The target is the HTH merR-type domain of the mercuric resistance operon regulatory protein from Shigella flexneri: NLTIGVFAKAAGVNVETIRFYQRKGLLREPDKPYGSIRRYGEADVVRVKFVKSAQRLGFSLDEIAELLRL

The starting binder is an antibody Fv: VH: QVQLVQSGAEVKKPGASVKVSCKAFGYTFTYYIIHWVRQAPGQGLEWVGWIYSKSGRTNYAQKFQGRVTMTRDTSISTAYMELSRLRSDDTAVYYCARSRHPFFALDIWGQGTMVTVSS VL: DIQMTQSPSSVSASVGDRVTIACRASESIYIVLNWYQQRPGKAPQLLIYAASTLQSGVPSRFSGSGSGTDFTLTINSLQPEDFATYYCQQGKGTTLTFGGGTKLEIK

Co-folded model of the target and the binder:
Amino acid sequence: NLTIGVFAKAAGVNVETIRFYQRKGLLREPDKPYGSIRRYGEADVVRVKFVKSAQRLGFSLDEIAELLRL
Amino acid sequence: QVQLVQSGAEVKKPGASVKVSCKAFGYTFTYYIIHWVRQAPGQGLEWVGWIYSKSGRTNYAQKFQGRVTMTRDTSISTAYMELSRLRSDDTAVYYCARSRHPFFALDIWGQGTMVTVSS
Amino acid sequence: DIQMTQSPSSVSASVGDRVTIACRASESIYIVLNWYQQRPGKAPQLLIYAASTLQSGVPSRFSGSGSGTDFTLTINSLQPEDFATYYCQQGKGTTLTFGGGTKLEIK
């Protein structure tokens, strides 16, 4: 379980990119337990790396969202 | 039932091109990626590339850039792979397979199409 | 490109044995590793995806483990129909790479 800063570093993006993907519905926003910090796992890192790689190949965010819908 | 059915075996001369088809049955074709994977006789599996059925956007292995073209026709749920400037080392069974999203797990495979390139 | 190294390249075992096959990635692929079985003359079939998730219809004697760079496929209580070649495959990012395969021969 990773904090958002450690997660962003692991995924090779900055925290603002993580928040942008969350706002676009491409990445989940984990629950924030009362008095604690949101945590991220390996599946979240894999998802961000997929999104980043697909964007580099010229996929639109809408196309990426469709590919992730399963 | 969910299946992918490929076109029949091809025999080609060096320098020619081949186009293999892959028709999908039993699922919504536009929800999936179609991959092409080849296997030379007695050898392992080699990924050629994929096409997203809905948009037609492709991603090819670097080794095949410039020689492979993947297309699809959504009206007949069919994907195609065309490989040009064939060489003898392109002799292989060519499989199509579909994947789920970012894990690229290939859960349904076609039966394979033997392409033989010989003088 | 991410290289996938399988070991051993072949193994002989008896019905009832436990067999373990290893797959190593040249860089971390997190849990994005899938396993396939290919019987002679047949197309490959998906066994395990995301390192440890059993594909529907696959017998429970198959299991997968690992994350990062080191992964294992285990077959408990080997059956005659398990005679096949096994491949690992990484799916990190947008490209795929297969391991070289492990041929399992039944004594």

The site is mostly helical. It offers a hydrophobic surface of Val46, Phe50, Leu57, Phe59, Leu67 and Leu68, alongside charged residues such as Glu42, Lys49, Glu63 and Glu66. Binder residues are marked HC (heavy chain) or LC (light chain), unmarked residues belong to the target, and numbering is sequential along each chain. Every structure and every effect on binding here is computed rather than measured.

Step 1 applies HC p.Tyr31Asn + HC p.Tyr52Ile + LC p.Tyr30Arg + LC p.Ile31Leu to the starting design, and the variant is predicted to bind less avidly. Beforehand, HC Tyr52 rests on Phe59 and Leu67, and LC Tyr30 on Val45, Val46 and Lys49, while the other two positions only graze the target. The variant cannot be placed reliably. Losing aromatic packing is a plausible cause, but no single edit can be blamed. The start remains the current lead.

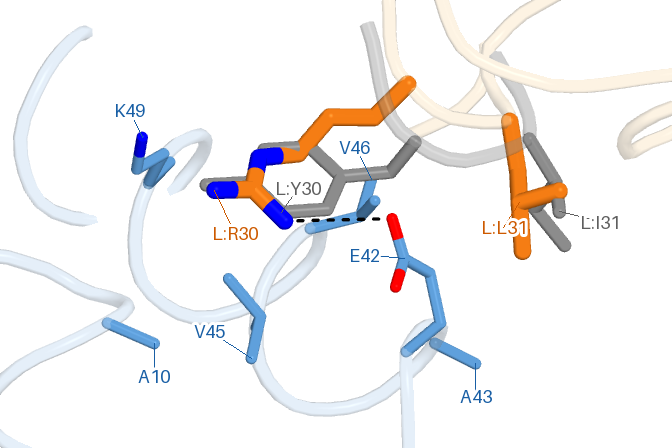
LC p.Tyr30Arg + LC p.Ile31Leu near Glu42, Val45, Val46 and Lys49, with old side chains gray, new ones orange and target residues blue. Throughout, dashed lines are the polar contacts of just the one model drawn; some don't hold up in repeat predictions, and the text doesn't count them.

In step 2, the binder carrying HC p.Arg100Lys shows no predicted change in affinity compared with the current lead. The arginine, in CDR-H3, leans on Leu70, whereas the lysine finds no steady partner, so that contact seems to be worth little. The edit is set aside.

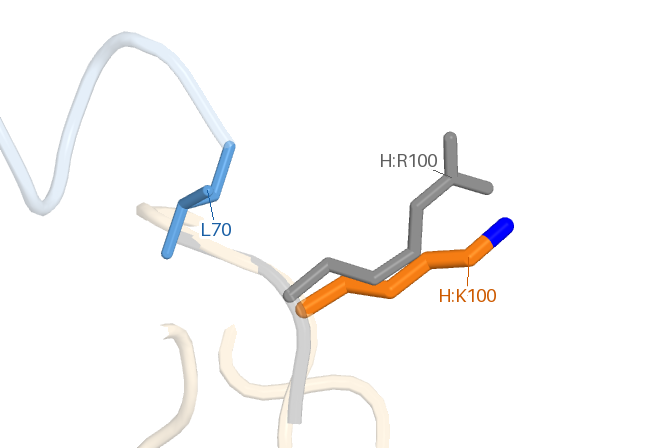
HC p.Arg100Lys beside Leu70.

In step 3, grafting HC p.Trp50Arg onto the current lead is predicted to loosen its grip. This CDR-H2 tryptophan lies against Phe59, and with arginine no dependable pose emerges. A flexible, charged side chain is probably a poor substitute for a broad ring against phenylalanine. Tryptophan stays.

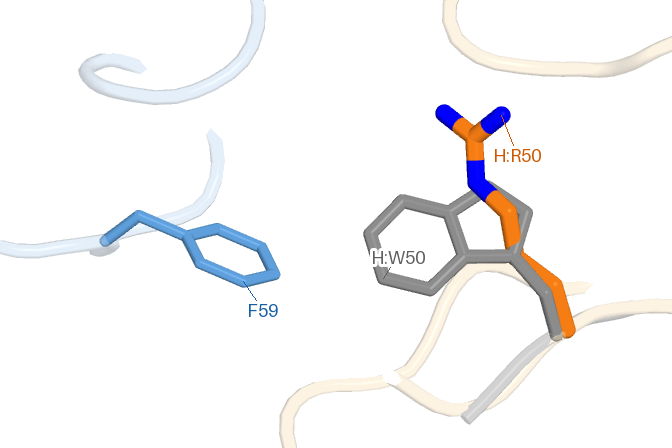
HC p.Trp50Arg near Phe59, with the variant laid onto the earlier design's pose.

The HC p.His101Gly variant of step 4 is predicted to bind more avidly than the current lead. Histidine packs against Leu68, while glycine makes a backbone-to-backbone hydrogen bond with Leu67. Removing the side chain may let CDR-H3 settle closer.

Other contacts shift too: HC Arg100 moves from Leu70 to Arg69, HC Pro102 reaches Val46, and HC Tyr52 reaches Glu63, while HC Asn59 leaves Leu57 and LC Thr94 leaves Ser53. This variant becomes the current lead.

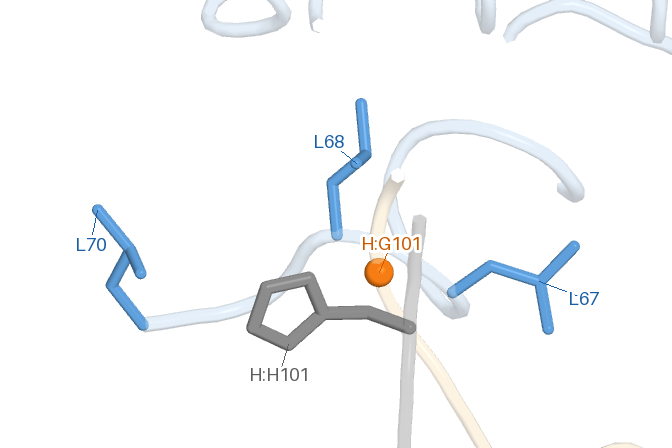
HC p.His101Gly with Leu67, Leu68 and Leu70.

In step 5, the binder carrying HC p.Ile33Phe shows a computed gain in affinity over the current lead. Isoleucine at this CDR-H1 position touches only Leu67, but phenylalanine also meets Phe50 and Phe59. The larger ring appears to fill out a hydrophobic cluster, and the edit is carried forward.

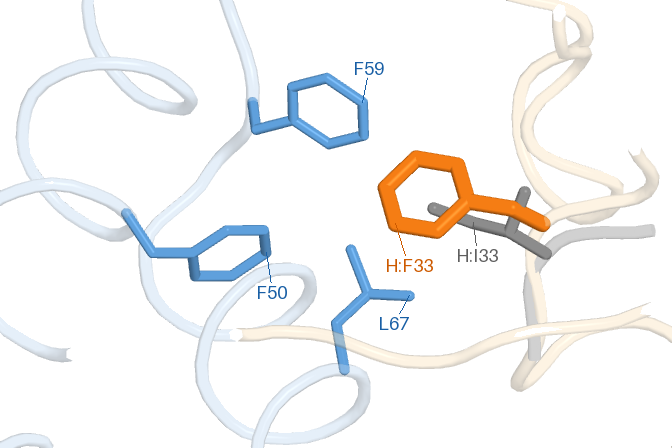
HC p.Ile33Phe with Phe50, Phe59 and Leu67.

Step 6 grafts HC p.Arg100Leu onto the current lead and loosens its modelled grip. Arginine now hydrogen-bonds to the backbone of Glu66 and Arg69, whereas leucine offers only packing, against Leu67, Arg69 and Leu70. A purely nonpolar side chain may sit poorly beside these polar backbone groups. The edit is dropped.

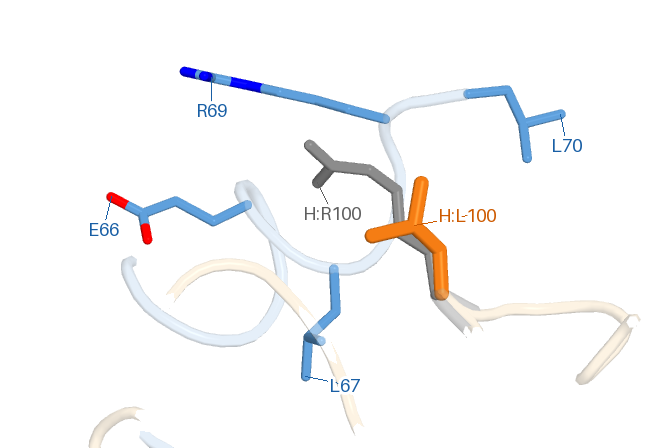
HC p.Arg100Leu among Glu66, Leu67, Arg69 and Leu70.

The HC p.Arg57Lys variant of step 7 is expected to bind about as well as the current lead. In CDR-H2, lysine keeps arginine's hydrogen bond to the Leu57 backbone and its contact with Phe59, but trades the Gly58 contacts for packing on Leu57. The hydrogen bond to Gly58 looks dispensable. The current lead stands.

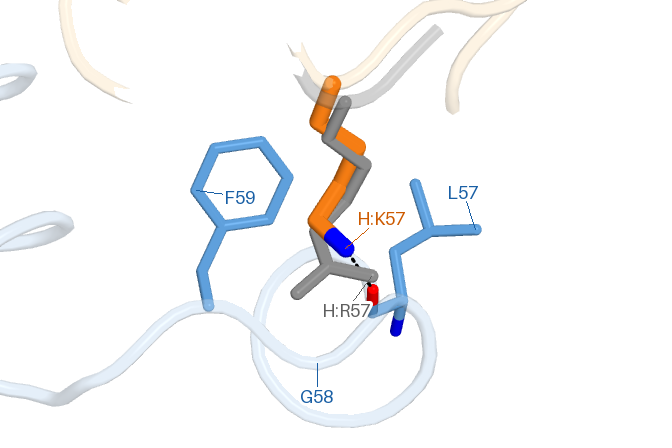
HC p.Arg57Lys beside Leu57, Gly58 and Phe59.

In step 8, the binder carrying HC p.Gly101Arg shows a large predicted loss of affinity against the current lead. Glycine bonds to the Leu67 backbone, but the arginine variant has no trustworthy placement. Together with step 4, this suggests that a bulky side chain obstructs the loop's approach. Glycine is retained.

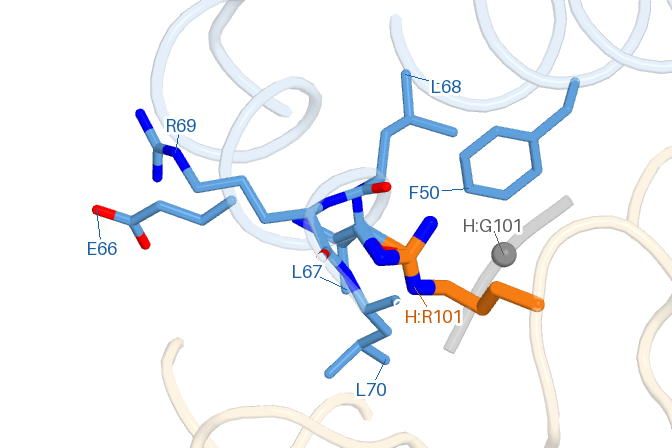
HC p.Gly101Arg with Phe50 and the stretch from Glu66 to Leu70.

In step 9, putting HC p.Tyr52Met into the current lead is expected to loosen its grip greatly. Both side chains contact Phe59, Glu63 and Leu67 from CDR-H2, so the contacts alone do not explain the drop. A flat, rigid ring may fit this surface in a way that flexible methionine cannot. Tyrosine stays.

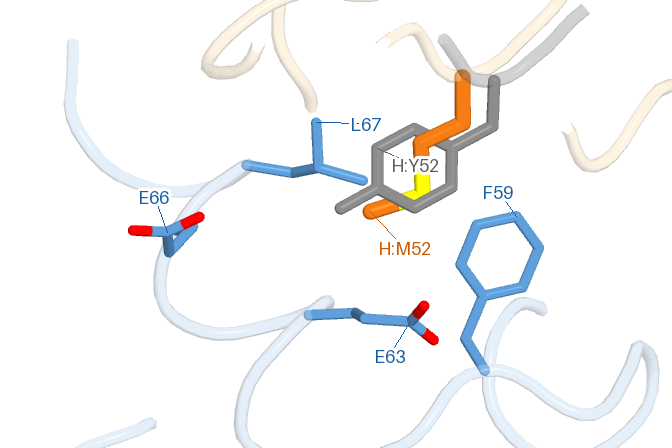
HC p.Tyr52Met with Phe59, Glu63, Glu66 and Leu67.

The HC p.Arg100Asp variant of step 10 is predicted to bind about as well as the current lead. Aspartate gives up arginine's hydrogen bonds and merely brushes Leu67 and Arg69. Losing those bonds therefore seems insufficient to explain step 6, and keeping the position polar may matter more. The edit is not adopted.

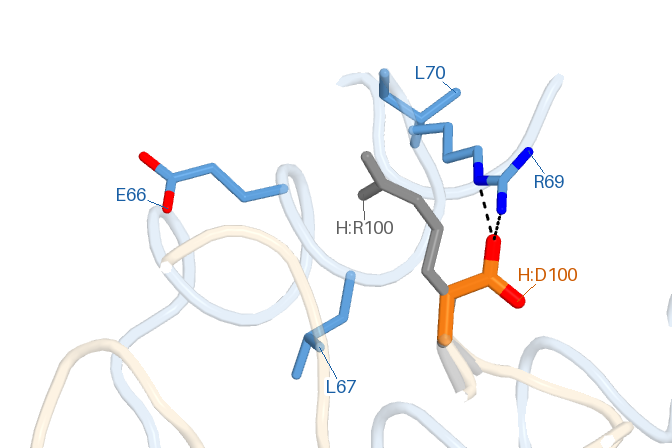
HC p.Arg100Asp among Glu66, Leu67, Arg69 and Leu70.

In step 11, the binder carrying HC p.Tyr31Asn shows no computed change in affinity from the current lead. The CDR-H1 tyrosine rests on Glu66, while asparagine only skims Glu66 and Leu67, and the salt bridge from HC Lys54 to Glu66 disappears. This hints that the other edits drive the loss in step 1, although the background has since changed. Tyrosine is kept.

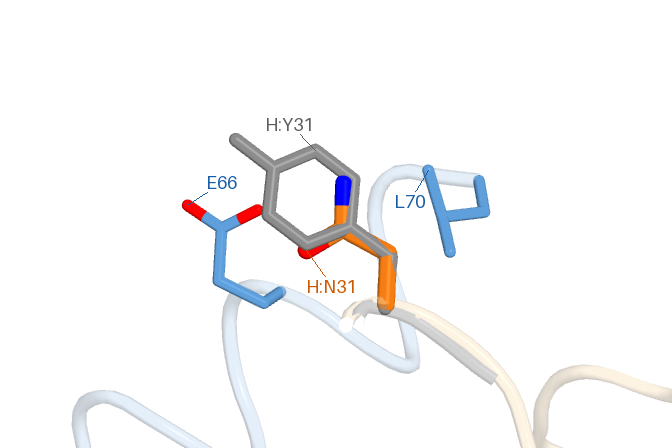
HC p.Tyr31Asn near Glu66 and Leu70.

Step 12 grafts HC p.Arg100Lys onto the current lead and improves its predicted grip. Lysine preserves the hydrogen bonds to the Glu66 and Arg69 backbone, adds packing on Leu67, and forms a salt bridge with Glu66 as HC Lys54 loses its own. The same edit is neutral in step 2, so the intervening edits have probably positioned the loop to use it. This is the new current lead.

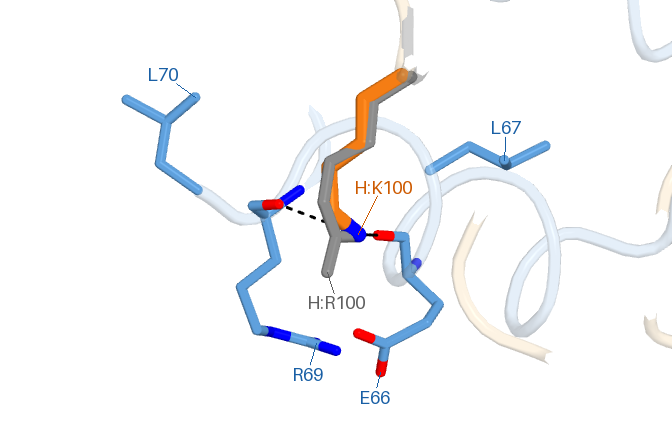
HC p.Arg100Lys among Glu66, Leu67, Arg69 and Leu70.

The LC p.Val32Ala variant of step 13 is expected to bind about as well as the current lead. Either side chain reaches Val46 from CDR-L1, and with alanine HC Phe103 also meets Ala43. That added contact may offset the smaller side chain. The current lead is unchanged.

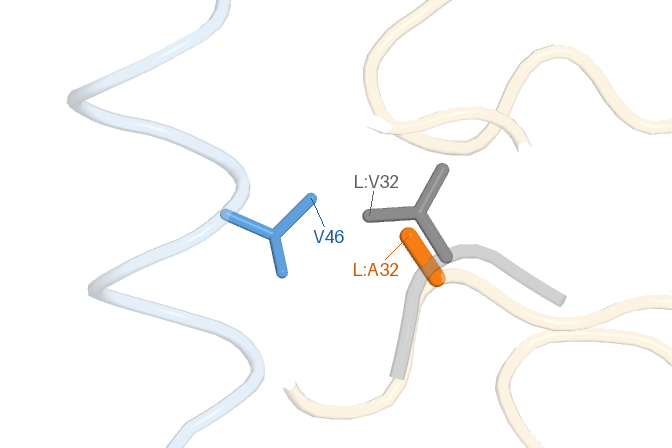
LC p.Val32Ala beside Val46.

In step 14, the binder carrying HC p.Arg57Ile + LC p.Ile29Val + LC p.Val32Ala + LC p.Thr94Ile shows a predicted gain in affinity over the current lead. HC Ile57 loses arginine's hydrogen bonds and its Gly58 contact but still covers Leu57 and Phe59. LC Ile94, in CDR-L3, adds Ser53 to threonine's contact with Leu57. LC Val29 grazes Val46 where isoleucine has no steady contact, and LC Ala32 stays on Val46.

Elsewhere, HC Phe103 gains Ala43 and LC Lys92 gains Lys49. More hydrophobic packing around Leu57 may help, but the credit belongs to the group, and all four edits go forward.

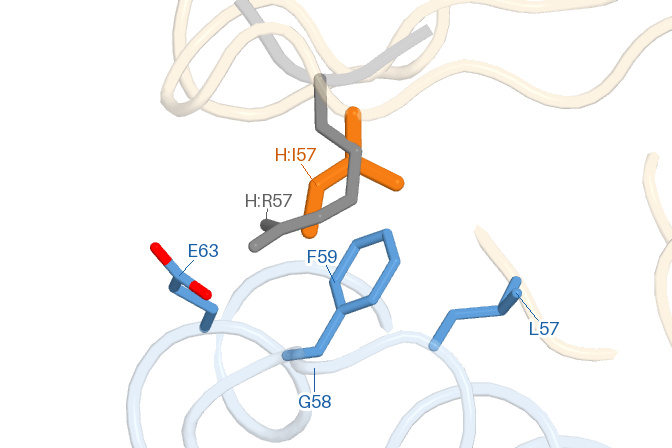
HC p.Arg57Ile with Leu57, Gly58, Phe59 and Glu63.

In step 15, adding HC p.Tyr31Asp to the current lead leaves its modelled grip unchanged. Aspartate touches Glu66 as tyrosine does, but brings like charges together. Solvent may soften the repulsion. The edit is not taken up.

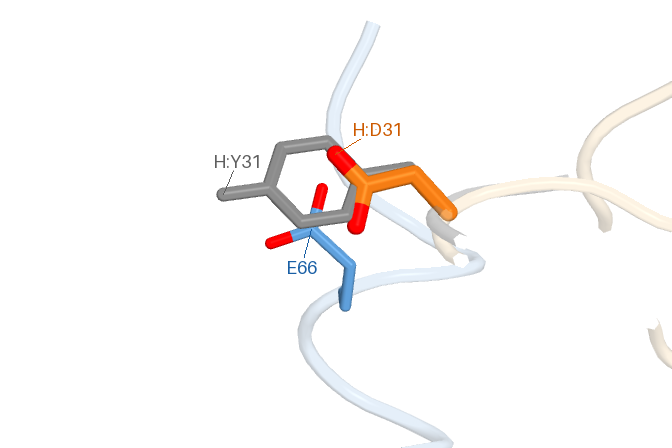
HC p.Tyr31Asp beside Glu66.

The HC p.Tyr32Phe variant of step 16 is predicted to bind about as well as the current lead. Both rings make only glancing contact with Leu67, so the hydroxyl at this CDR-H1 position seems to contribute little. Tyrosine remains.

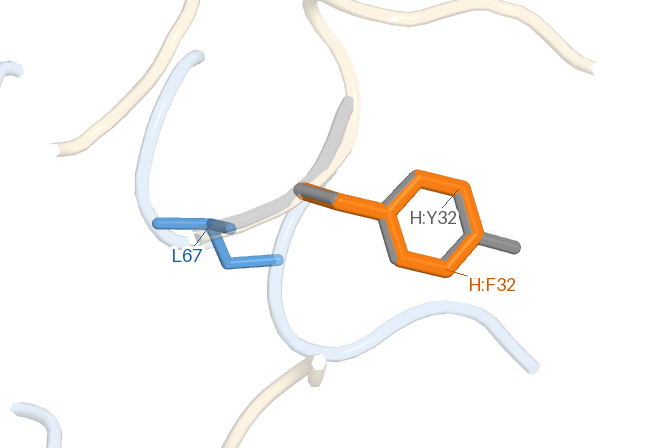
HC p.Tyr32Phe near Leu67.

In step 17, the binder carrying HC p.Ser55Tyr shows a computed loss of affinity relative to the current lead. The CDR-H2 serine hardly reaches Glu63, whereas tyrosine lies on Phe59 and Glu63 and hydrogen-bonds to Glu66. HC Lys54 regains its salt bridge, HC Asn59 meets Leu57, and HC Tyr31 shifts from Glu66 to Leu70.

However, HC Phe33 loses Phe59 and HC Tyr52 loses Glu63. The new ring may displace packing that is worth more than it adds, and serine stays.

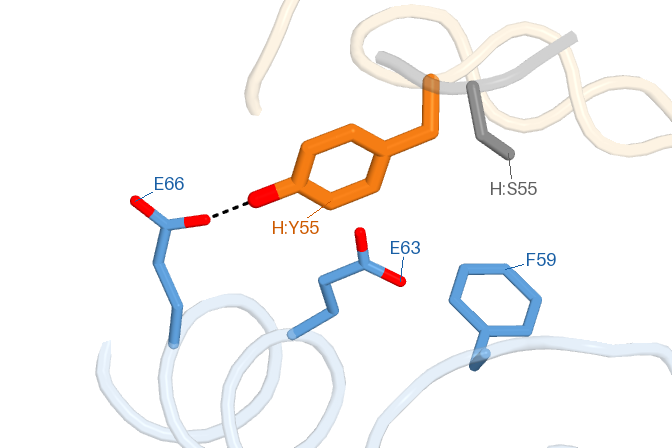
HC p.Ser55Tyr with Phe59, Glu63 and Glu66.

In step 18, grafting HC p.Tyr31His onto the current lead is expected to leave its grip unchanged. Histidine keeps the packing on Glu66 and adds a hydrogen bond to it, while LC Ile94 loses Ser53. As with asparagine and aspartate, the position appears tolerant. The edit is left out.

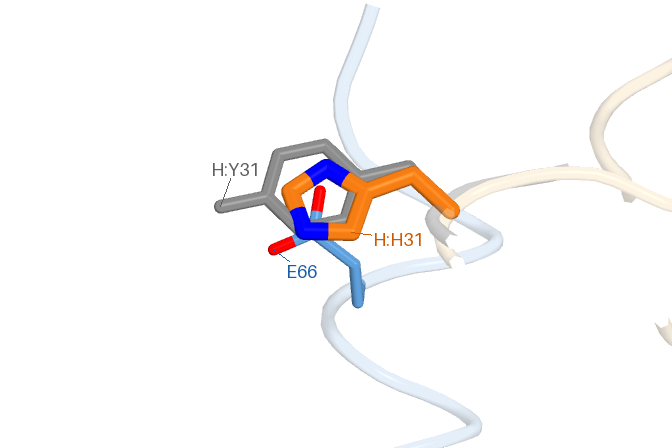
HC p.Tyr31His beside Glu66.

The best design overall is the lead from step 14, which has a confidently modelled interface and is predicted to bind far better than the start. It carries HC p.Ile33Phe + HC p.Arg57Ile + HC p.Arg100Lys + HC p.His101Gly + LC p.Ile29Val + LC p.Val32Ala + LC p.Thr94Ile.

Its sequence is: VH: QVQLVQSGAEVKKPGASVKVSCKAFGYTFTYYFIHWVRQAPGQGLEWVGWIYSKSGITNYAQKFQGRVTMTRDTSISTAYMELSRLRSDDTAVYYCARSKGPFFALDIWGQGTMVTVSS VL: DIQMTQSPSSVSASVGDRVTIACRASESVYIALNWYQQRPGKAPQLLIYAASTLQSGVPSRFSGSGSGTDFTLTINSLQPEDFATYYCQQGKGITLTFGGGTKLEIK

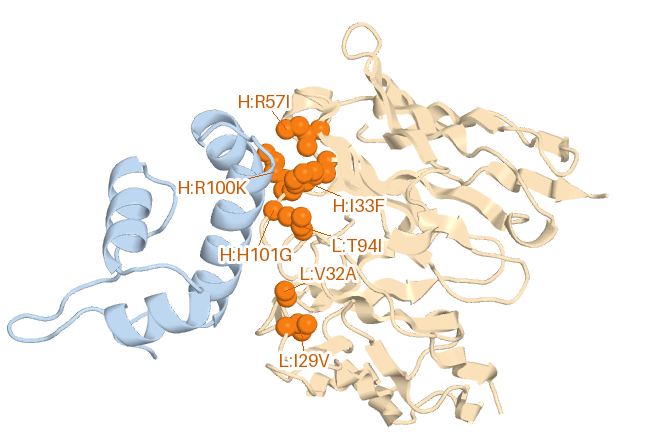
The final complex, with the target pale blue, the binder pale orange and side chains that differ from the start as orange spheres.

Against this target, the predictions favor aromatic side chains at HC Phe33, HC Trp50 and HC Tyr52, covering the patch around Phe50, Phe59 and Leu67. They favor HC Gly101 for a close backbone approach to Leu67 and, in that setting, HC Lys100 to pair with Glu66. HC Pro102, HC Phe103, HC Phe104 and LC Tyr30 cover the helix bearing Val46 and Phe50, though none is tested alone. Hydrophobic HC Ile57 and LC Ile94 suit Leu57 as part of a group, while HC position 31 accepts varied side chains.

The predictions disfavor bulk at HC positions 101 and 55, leucine at HC position 100, and replacing the rings at HC positions 50 and 52. Extra contacts appear useful only when they leave the central hydrophobic packing intact.